User: Which surface of the target does this nanobody cover? The target is a DUF5348 domain-containing protein from Paenibacillaceae.

Target sequence: MRKNAFLTYDPSKDQWGVKLRGRWYRMSCGERFGLKIGRTYVGCRLELDTTWYVELPDNTRFILHPRSAYSVSVEA

Starting nanobody: QVQLQESGGGLVAAGGSLRLSCAASGNVFRLVSTGWYRQAPGKERELVASIFITGSTKYADSVKGRFTISRDNAKNTVYLAMASLKPEDTAVYYCAAADYRNWFARPDNAKDMDYWGQGTQVTVSS

Predicted starting complex, target first:
Amino acid sequence: MRKNAFLTYDPSKDQWGVKLRGRWYRMSCGERFGLKIGRTYVGCRLELDTTWYVELPDNTRFILHPRSAYSVSVEA
Amino acid sequence: QVQLQESGGGLVAAGGSLRLSCAASGNVFRLVSTGWYRQAPGKERELVASIFITGSTKYADSVKGRFTISRDNAKNTVYLAMASLKPEDTAVYYCAAADYRNWFARPDNAKDMDYWGQGTQVTVSS
């Protein structure tokens, strides 16, 4: 079941995750989810190279800023 | 549901130009990728050009510099402008699009497209 959430950064653990029903869930490298672009959730994959980013299906790298919250759709 | 309707095909002399249109209707907000594919008799269907929701485009090597894909979001229509047409471009041209709910869909892979038009014939004479 897919759920809408906000993807946020935890600097103490150097990890990204989502809060669902009051519980934190870490998002691992290689995990796929929907990133909201405009009105549409676009499939992407979380990755870490020199910085955190998501990779879109057209091979665009979208750099994640640690102070930003991103609207996402995740499989729960 | 999404429906795709191609138009603009026909017979044209070599060196000529055509513009194909792909009008999308229905739940068009579902579309993350739209593209043109073509199939000549006895050949496999191949990518011609694709445009992703980010605006990025991809072209088959055989059409680079001659064909241009573009999108008009207000009309929910994707165009293929074809110039310097060659007899080798003769094929049925299909519009196809990927749904955002398929998180694994690649924008340039026919097997990942969820919606297909009926096709429009392009014939380039010598």

Model: It covers a face built mostly of strands, including the target's Arg2, Arg32 to Gly34, Thr40 to Gly43, Ser73 and Val74, with loop residues Arg39, Pro57 and Asp58 alongside. Numbering is sequential along each chain, with no antibody scheme. All structures and outcomes here are computed, not measured.

User: The starting design is the current lead. What do I53V and F104V do to it?

Model: Predicted binding is much weaker. In the lead, Ile53 in CDR2 rests against the target's Thr40 and Val42, and Phe104 in CDR3 against its Arg32. Both edits remove hydrophobic surface, but the variant has no reliable pose to show which matters.

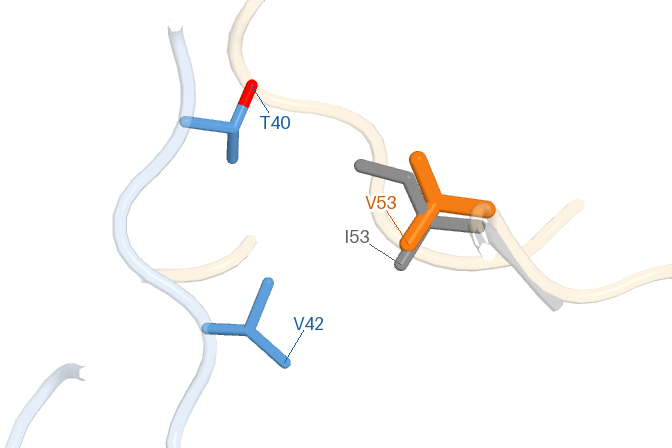
I53V overlaid on the earlier pose near Thr40 and Val42, with the old side chain gray, the new one orange and target residues blue. Throughout, dashed lines are the polar contacts of just the one model drawn; the text follows the consensus of the predictions, so the two can differ.

User: What about F29M with T54I?

Model: The predicted effect is negative. In CDR1, Met29 keeps the phenylalanine's contact with the target's Arg39 and its backbone hydrogen bond to Thr40. In CDR2, Ile54 trades threonine's hydrogen bond to the target's Asp58 for contact with Leu56 and Thr60. Losing that hydroxyl is the likelier cost, though neither edit is isolated.

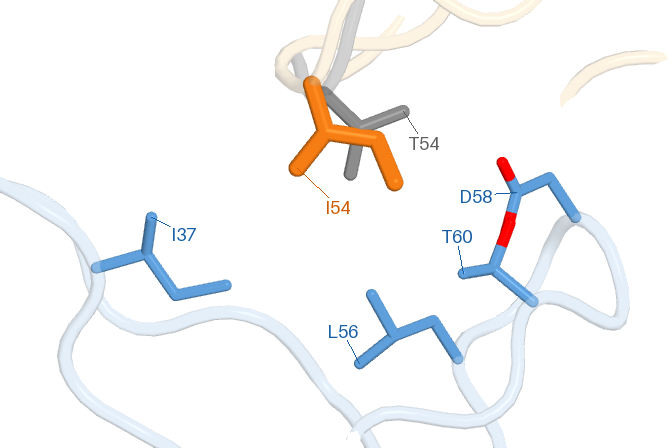
T54I among the target's Ile37, Leu56, Asp58 and Thr60.

User: And T54S with A105T?

Model: Predicted affinity falls sharply. Serine retains a hydroxyl that could reach the target's Asp58, while threonine enlarges a CDR3 residue that only grazes its Pro57. These modest changes leave the pose uncertain, and the contacts don't explain why.

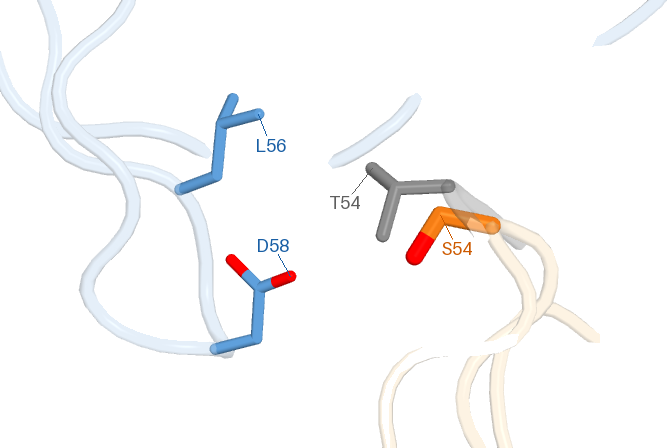
T54S beside the target's Leu56 and Asp58.

User: How do F29Y and S56G fare?

Model: They are predicted to destabilize the complex greatly. Tyrosine adds a hydroxyl to the ring beside the target's Arg39, and glycine removes CDR2's other hydrogen-bonding side chain at Asp58. That loss could matter, but no dependable pose emerges to check it.

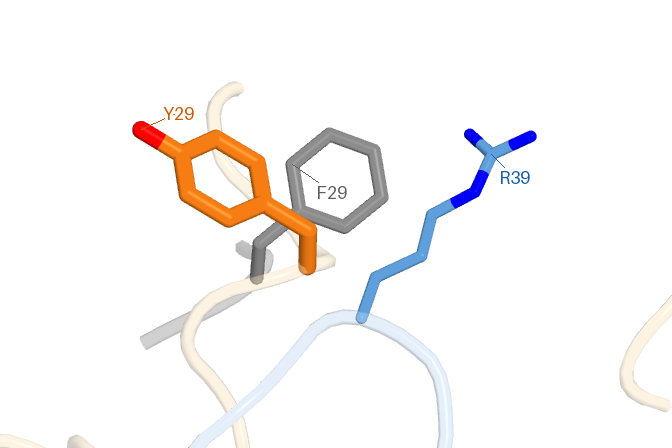
F29Y next to the target's Arg39.

User: What does P107R do alone?

Model: Predicted binding is greatly reduced. Pro107 in CDR3 lies against the target's Pro57 and Asp58. Arginine might seem a good partner for aspartate, yet the model cannot place this variant with confidence. Proline's compact ring and constrained backbone may help shape the loop.

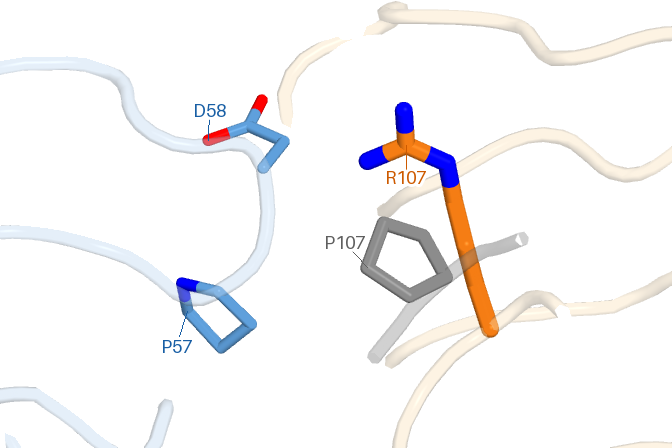
P107R near the target's Pro57 and Asp58.

User: Suppose the edits are I53Y, S56T, Y100H and A105L.

Model: The predicted effect is strongly negative. Side chains grow at binder positions 53, 56 and 105, while histidine replaces the CDR3 tyrosine lying against the target's Thr40 and Tyr41. Crowding is possible, but the pose is too uncertain to locate it.

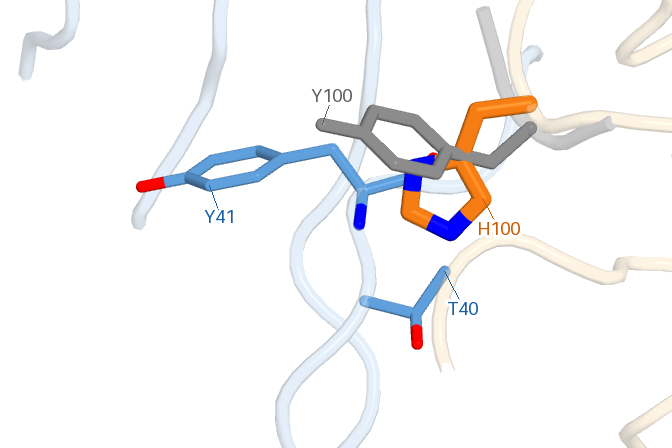
Y100H overlaid on the earlier pose, by the target's Thr40 and Tyr41.

User: What happens with F29D, R30I, I53V and A105F?

Model: Predicted binding is far weaker. The binder's Arg30 has no consistent target contact to lose. The other edits put an acid by the target's Arg39, trim the side chain over Val42 and add a ring near Pro57. Without a trustworthy pose, their effects can't be separated.

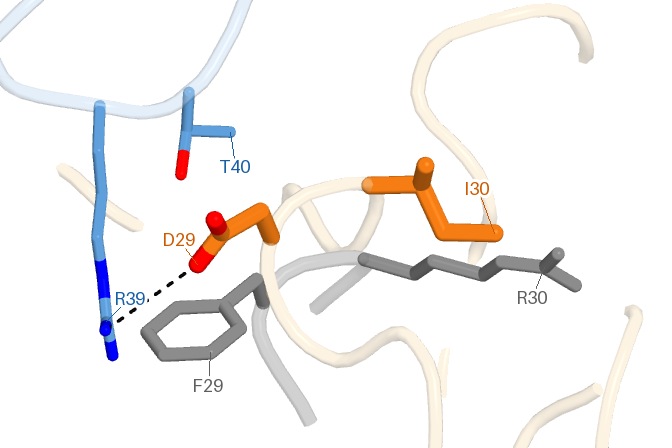
F29D and R30I with the target's Arg39 and Thr40.

User: How about S56N, R101Q, W103H and A105D?

Model: Predicted affinity drops steeply, and no clear pose forms. The lead's Trp103, in CDR3, spans the target's Arg2, Arg32, Phe33, Gly34, Gly43, Ser73 and Val74. A smaller, more polar histidine probably cannot cover that patch, although the accompanying edits may contribute.

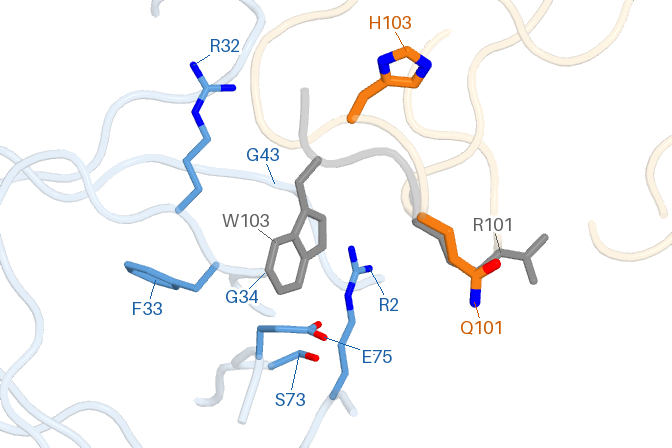
W103H and R101Q overlaid on the earlier pose, with target residues including Arg2, Arg32, Phe33 and Ser73.

User: What does Y100A do?

Model: Predicted binding is much stronger. Alanine only brushes the target's Thr40 and Tyr41, where tyrosine lay firmly against them, but the binder's Val32 now meets the target's Val42. Removing the ring may let CDR1 settle closer. This variant becomes the current lead.

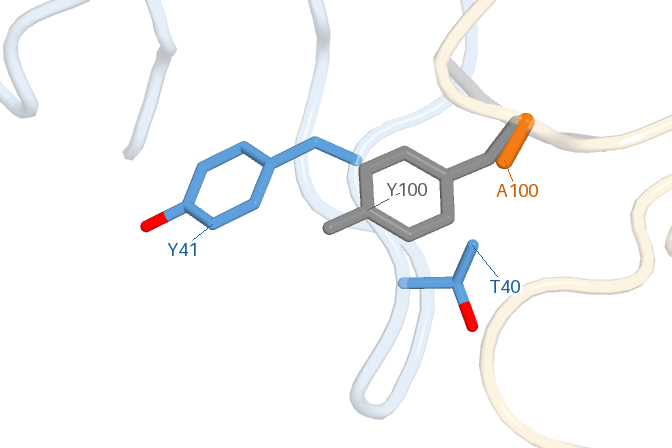
Y100A beside the target's Thr40 and Tyr41.

User: And R101F on that design?

Model: Predicted binding is essentially unchanged. This CDR3 position keeps its backbone hydrogen bond to the target's Arg2, an interaction that needs no particular side chain. Phenylalanine adds contact with that arginine to no clear benefit, so the lead stays.

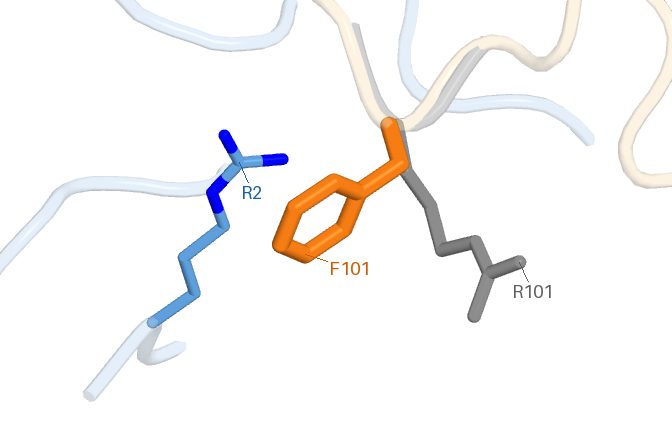
R101F next to the target's Arg2.

User: What comes of F29E, F52W, T54P and F104Y?

Model: The set is predicted to destabilize the complex severely, leaving no credible pose. Tryptophan enlarges the CDR2 ring against the target's Val42, Pro57 and Asp58, and proline removes a hydroxyl bonded to Asp58. Either could hurt, as could the changes beside its Arg39 and Arg32.

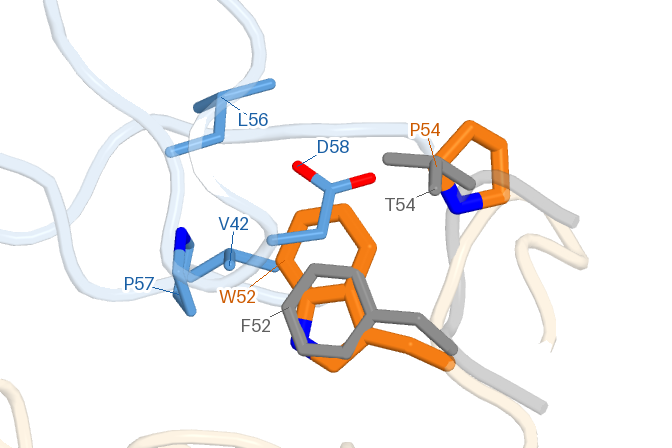
F52W and T54P with the target's Val42, Leu56, Pro57 and Asp58.

User: And F29W, S56Y, R101Y and R106V?

Model: Predicted binding is sharply reduced. Large rings arrive by the target's Arg39, Asp58 and Arg2, and valine replaces a CDR3 arginine that skims Pro57. Tyrosine probably cannot reproduce serine's short hydrogen-bonding reach, but the placement is too doubtful to assign a cause.

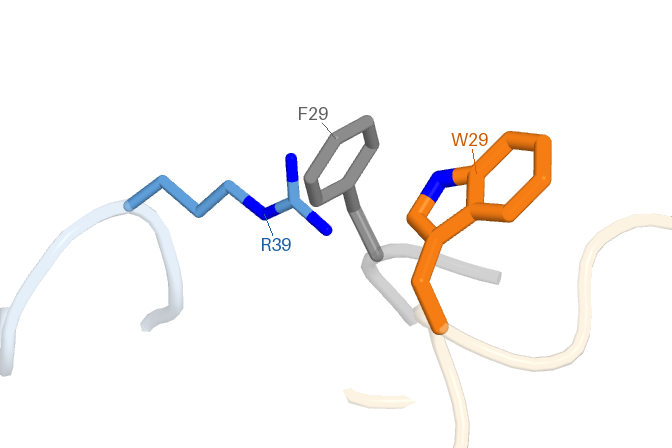
F29W beside the target's Arg39.

User: What is the effect of F29H with A105V?

Model: The predicted effect is positive. His29 preserves the contact with the target's Arg39 and the backbone bond to Thr40. Val105 sits against the target's Pro57, which alanine hardly reached, while the binder's Pro107 loses contact with Asp58. Better hydrophobic packing may explain the gain, though the edits come together. Both enter the current lead.

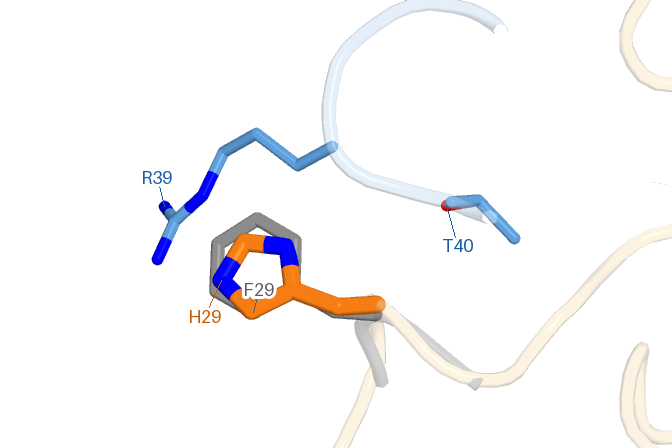
F29H with the target's Arg39 and Thr40.

User: What does F52W do by itself?

Model: Predicted affinity falls a long way. Tryptophan still meets the target's Pro57 and Asp58 but loses Val42, and the neighboring binder residue Ile53 loses the target's Thr40. The larger ring seems to shift CDR2 away from the strand.

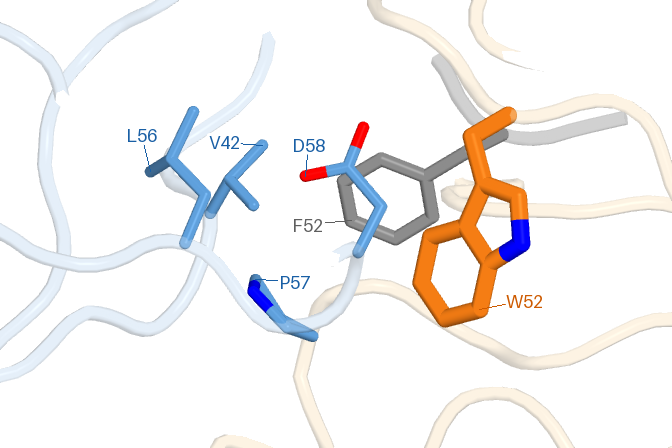
F52W among the target's Val42, Leu56, Pro57 and Asp58.

User: How do F52I, S56N, A100V and F104L turn out?

Model: Predicted binding is much weaker, with an unresolved pose. The binder loses rings facing the target's Val42 and Arg32, changes a hydrogen-bond partner of Asp58, and regains some bulk near Thr40 and Tyr41. No single edit can be blamed.

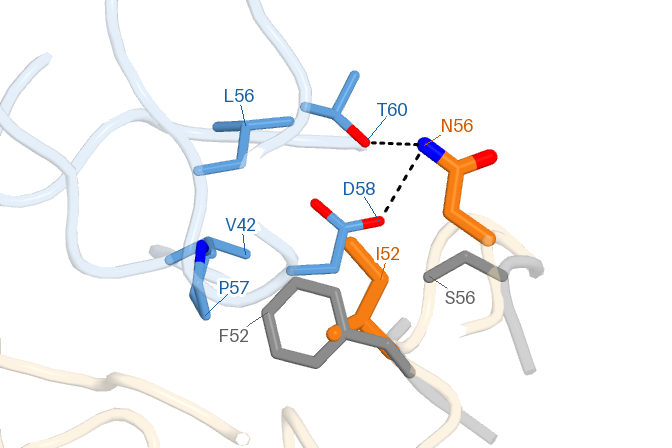
F52I and S56N with the target's Val42, Leu56, Pro57, Asp58 and Thr60.

User: What about H29D?

Model: Predicted affinity stays about level. Asp29 keeps histidine's contacts and adds a salt bridge to the target's Arg39. The cost of stripping water from the charges may cancel their attraction. The lead keeps His29.

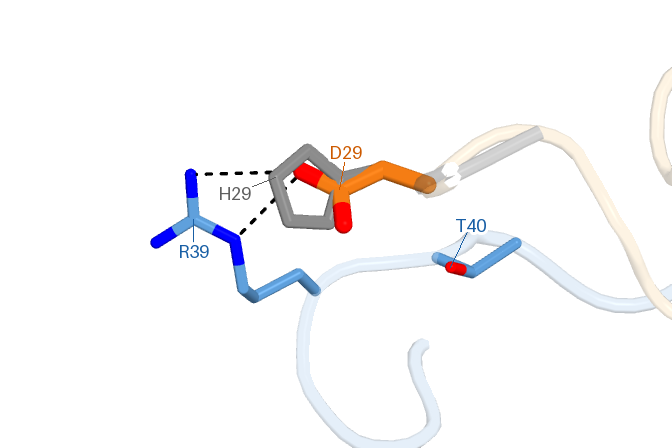
H29D next to the target's Arg39 and Thr40.

User: And L31I, T34V, R101F and F104R?

Model: Predicted binding is improved. In CDR1, Ile31 gains a light touch on the target's Thr40, while binder position 34 still has no consistent contact. Phe101 again lies against the target's Arg2. Arg104 maintains contact with the target's Arg32 despite their like charges; arginines can stack their flat ends, which may soften the repulsion. The contacts don't single out a cause, and all four edits carry into the current lead.

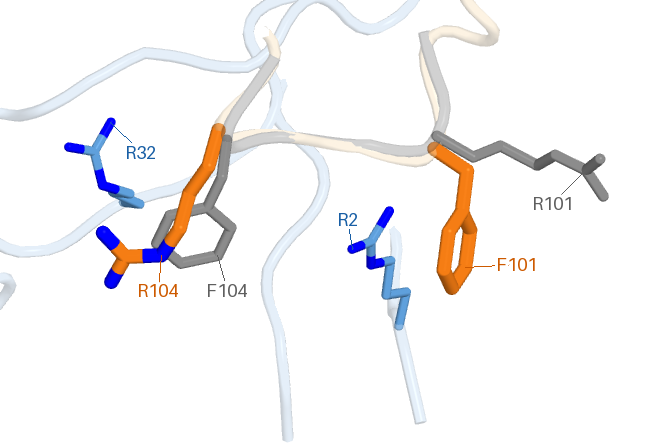
R101F and F104R with the target's Arg2 and Arg32.

User: What do H29Y and R104Y do?

Model: The predicted effect is heavily negative. Tyrosines replace the residues facing the target's Arg39 and Arg32, and the pose becomes unreliable. Phenylalanine is accommodated at both positions in earlier designs, so ring bulk alone seems an insufficient explanation.

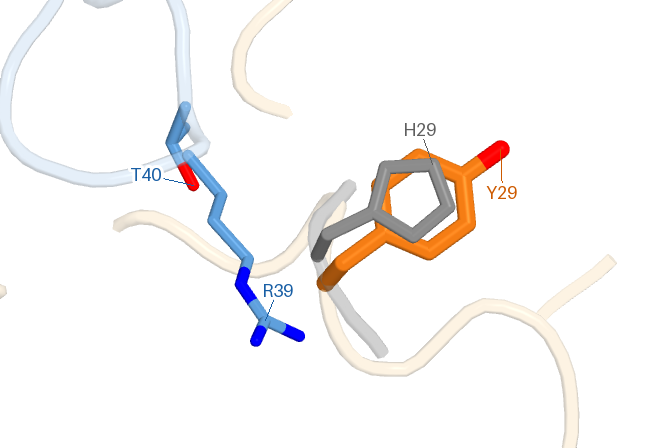
H29Y near the target's Arg39 and Thr40.

User: Which design is best overall?

Model: The one carrying F29H, L31I, T34V, Y100A, R101F, F104R and A105V. Its predicted binding is much stronger than the starting design's, and its interface is modelled with confidence.

Final sequence: QVQLQESGGGLVAAGGSLRLSCAASGNVHRIVSVGWYRQAPGKERELVASIFITGSTKYADSVKGRFTISRDNAKNTVYLAMASLKPEDTAVYYCAAADAFNWRVRPDNAKDMDYWGQGTQVTVSS

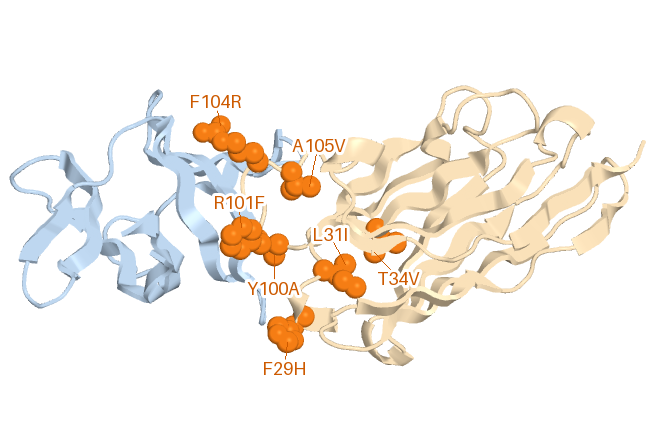
The final complex, with the target pale blue, the binder pale orange and side chains that differ from the start as orange spheres.

User: So what does this target want from a binder?

Model: The predictions favor keeping Trp103 across the target's strands, Phe52 and Ile53 against its Val42, and small hydroxyl side chains at binder positions 54 and 56 for its Asp58. Single edits give the firmest evidence: alanine over tyrosine at 100, phenylalanine over tryptophan at 52, and proline over arginine at 107.

Binder positions 29 and 101 hydrogen-bond through their backbones and accept some variety: histidine or aspartate at 29, arginine or phenylalanine at 101. Val105 against the target's Pro57 and Arg104 against its Arg32 belong to improved designs, though neither is tested alone.

The predictions argue against extra bulk at 52 and 100 and, less directly, against stripping the CDR2 hydroxyls or shrinking Trp103. They also give little reason to add a charge merely because the target offers an opposite one.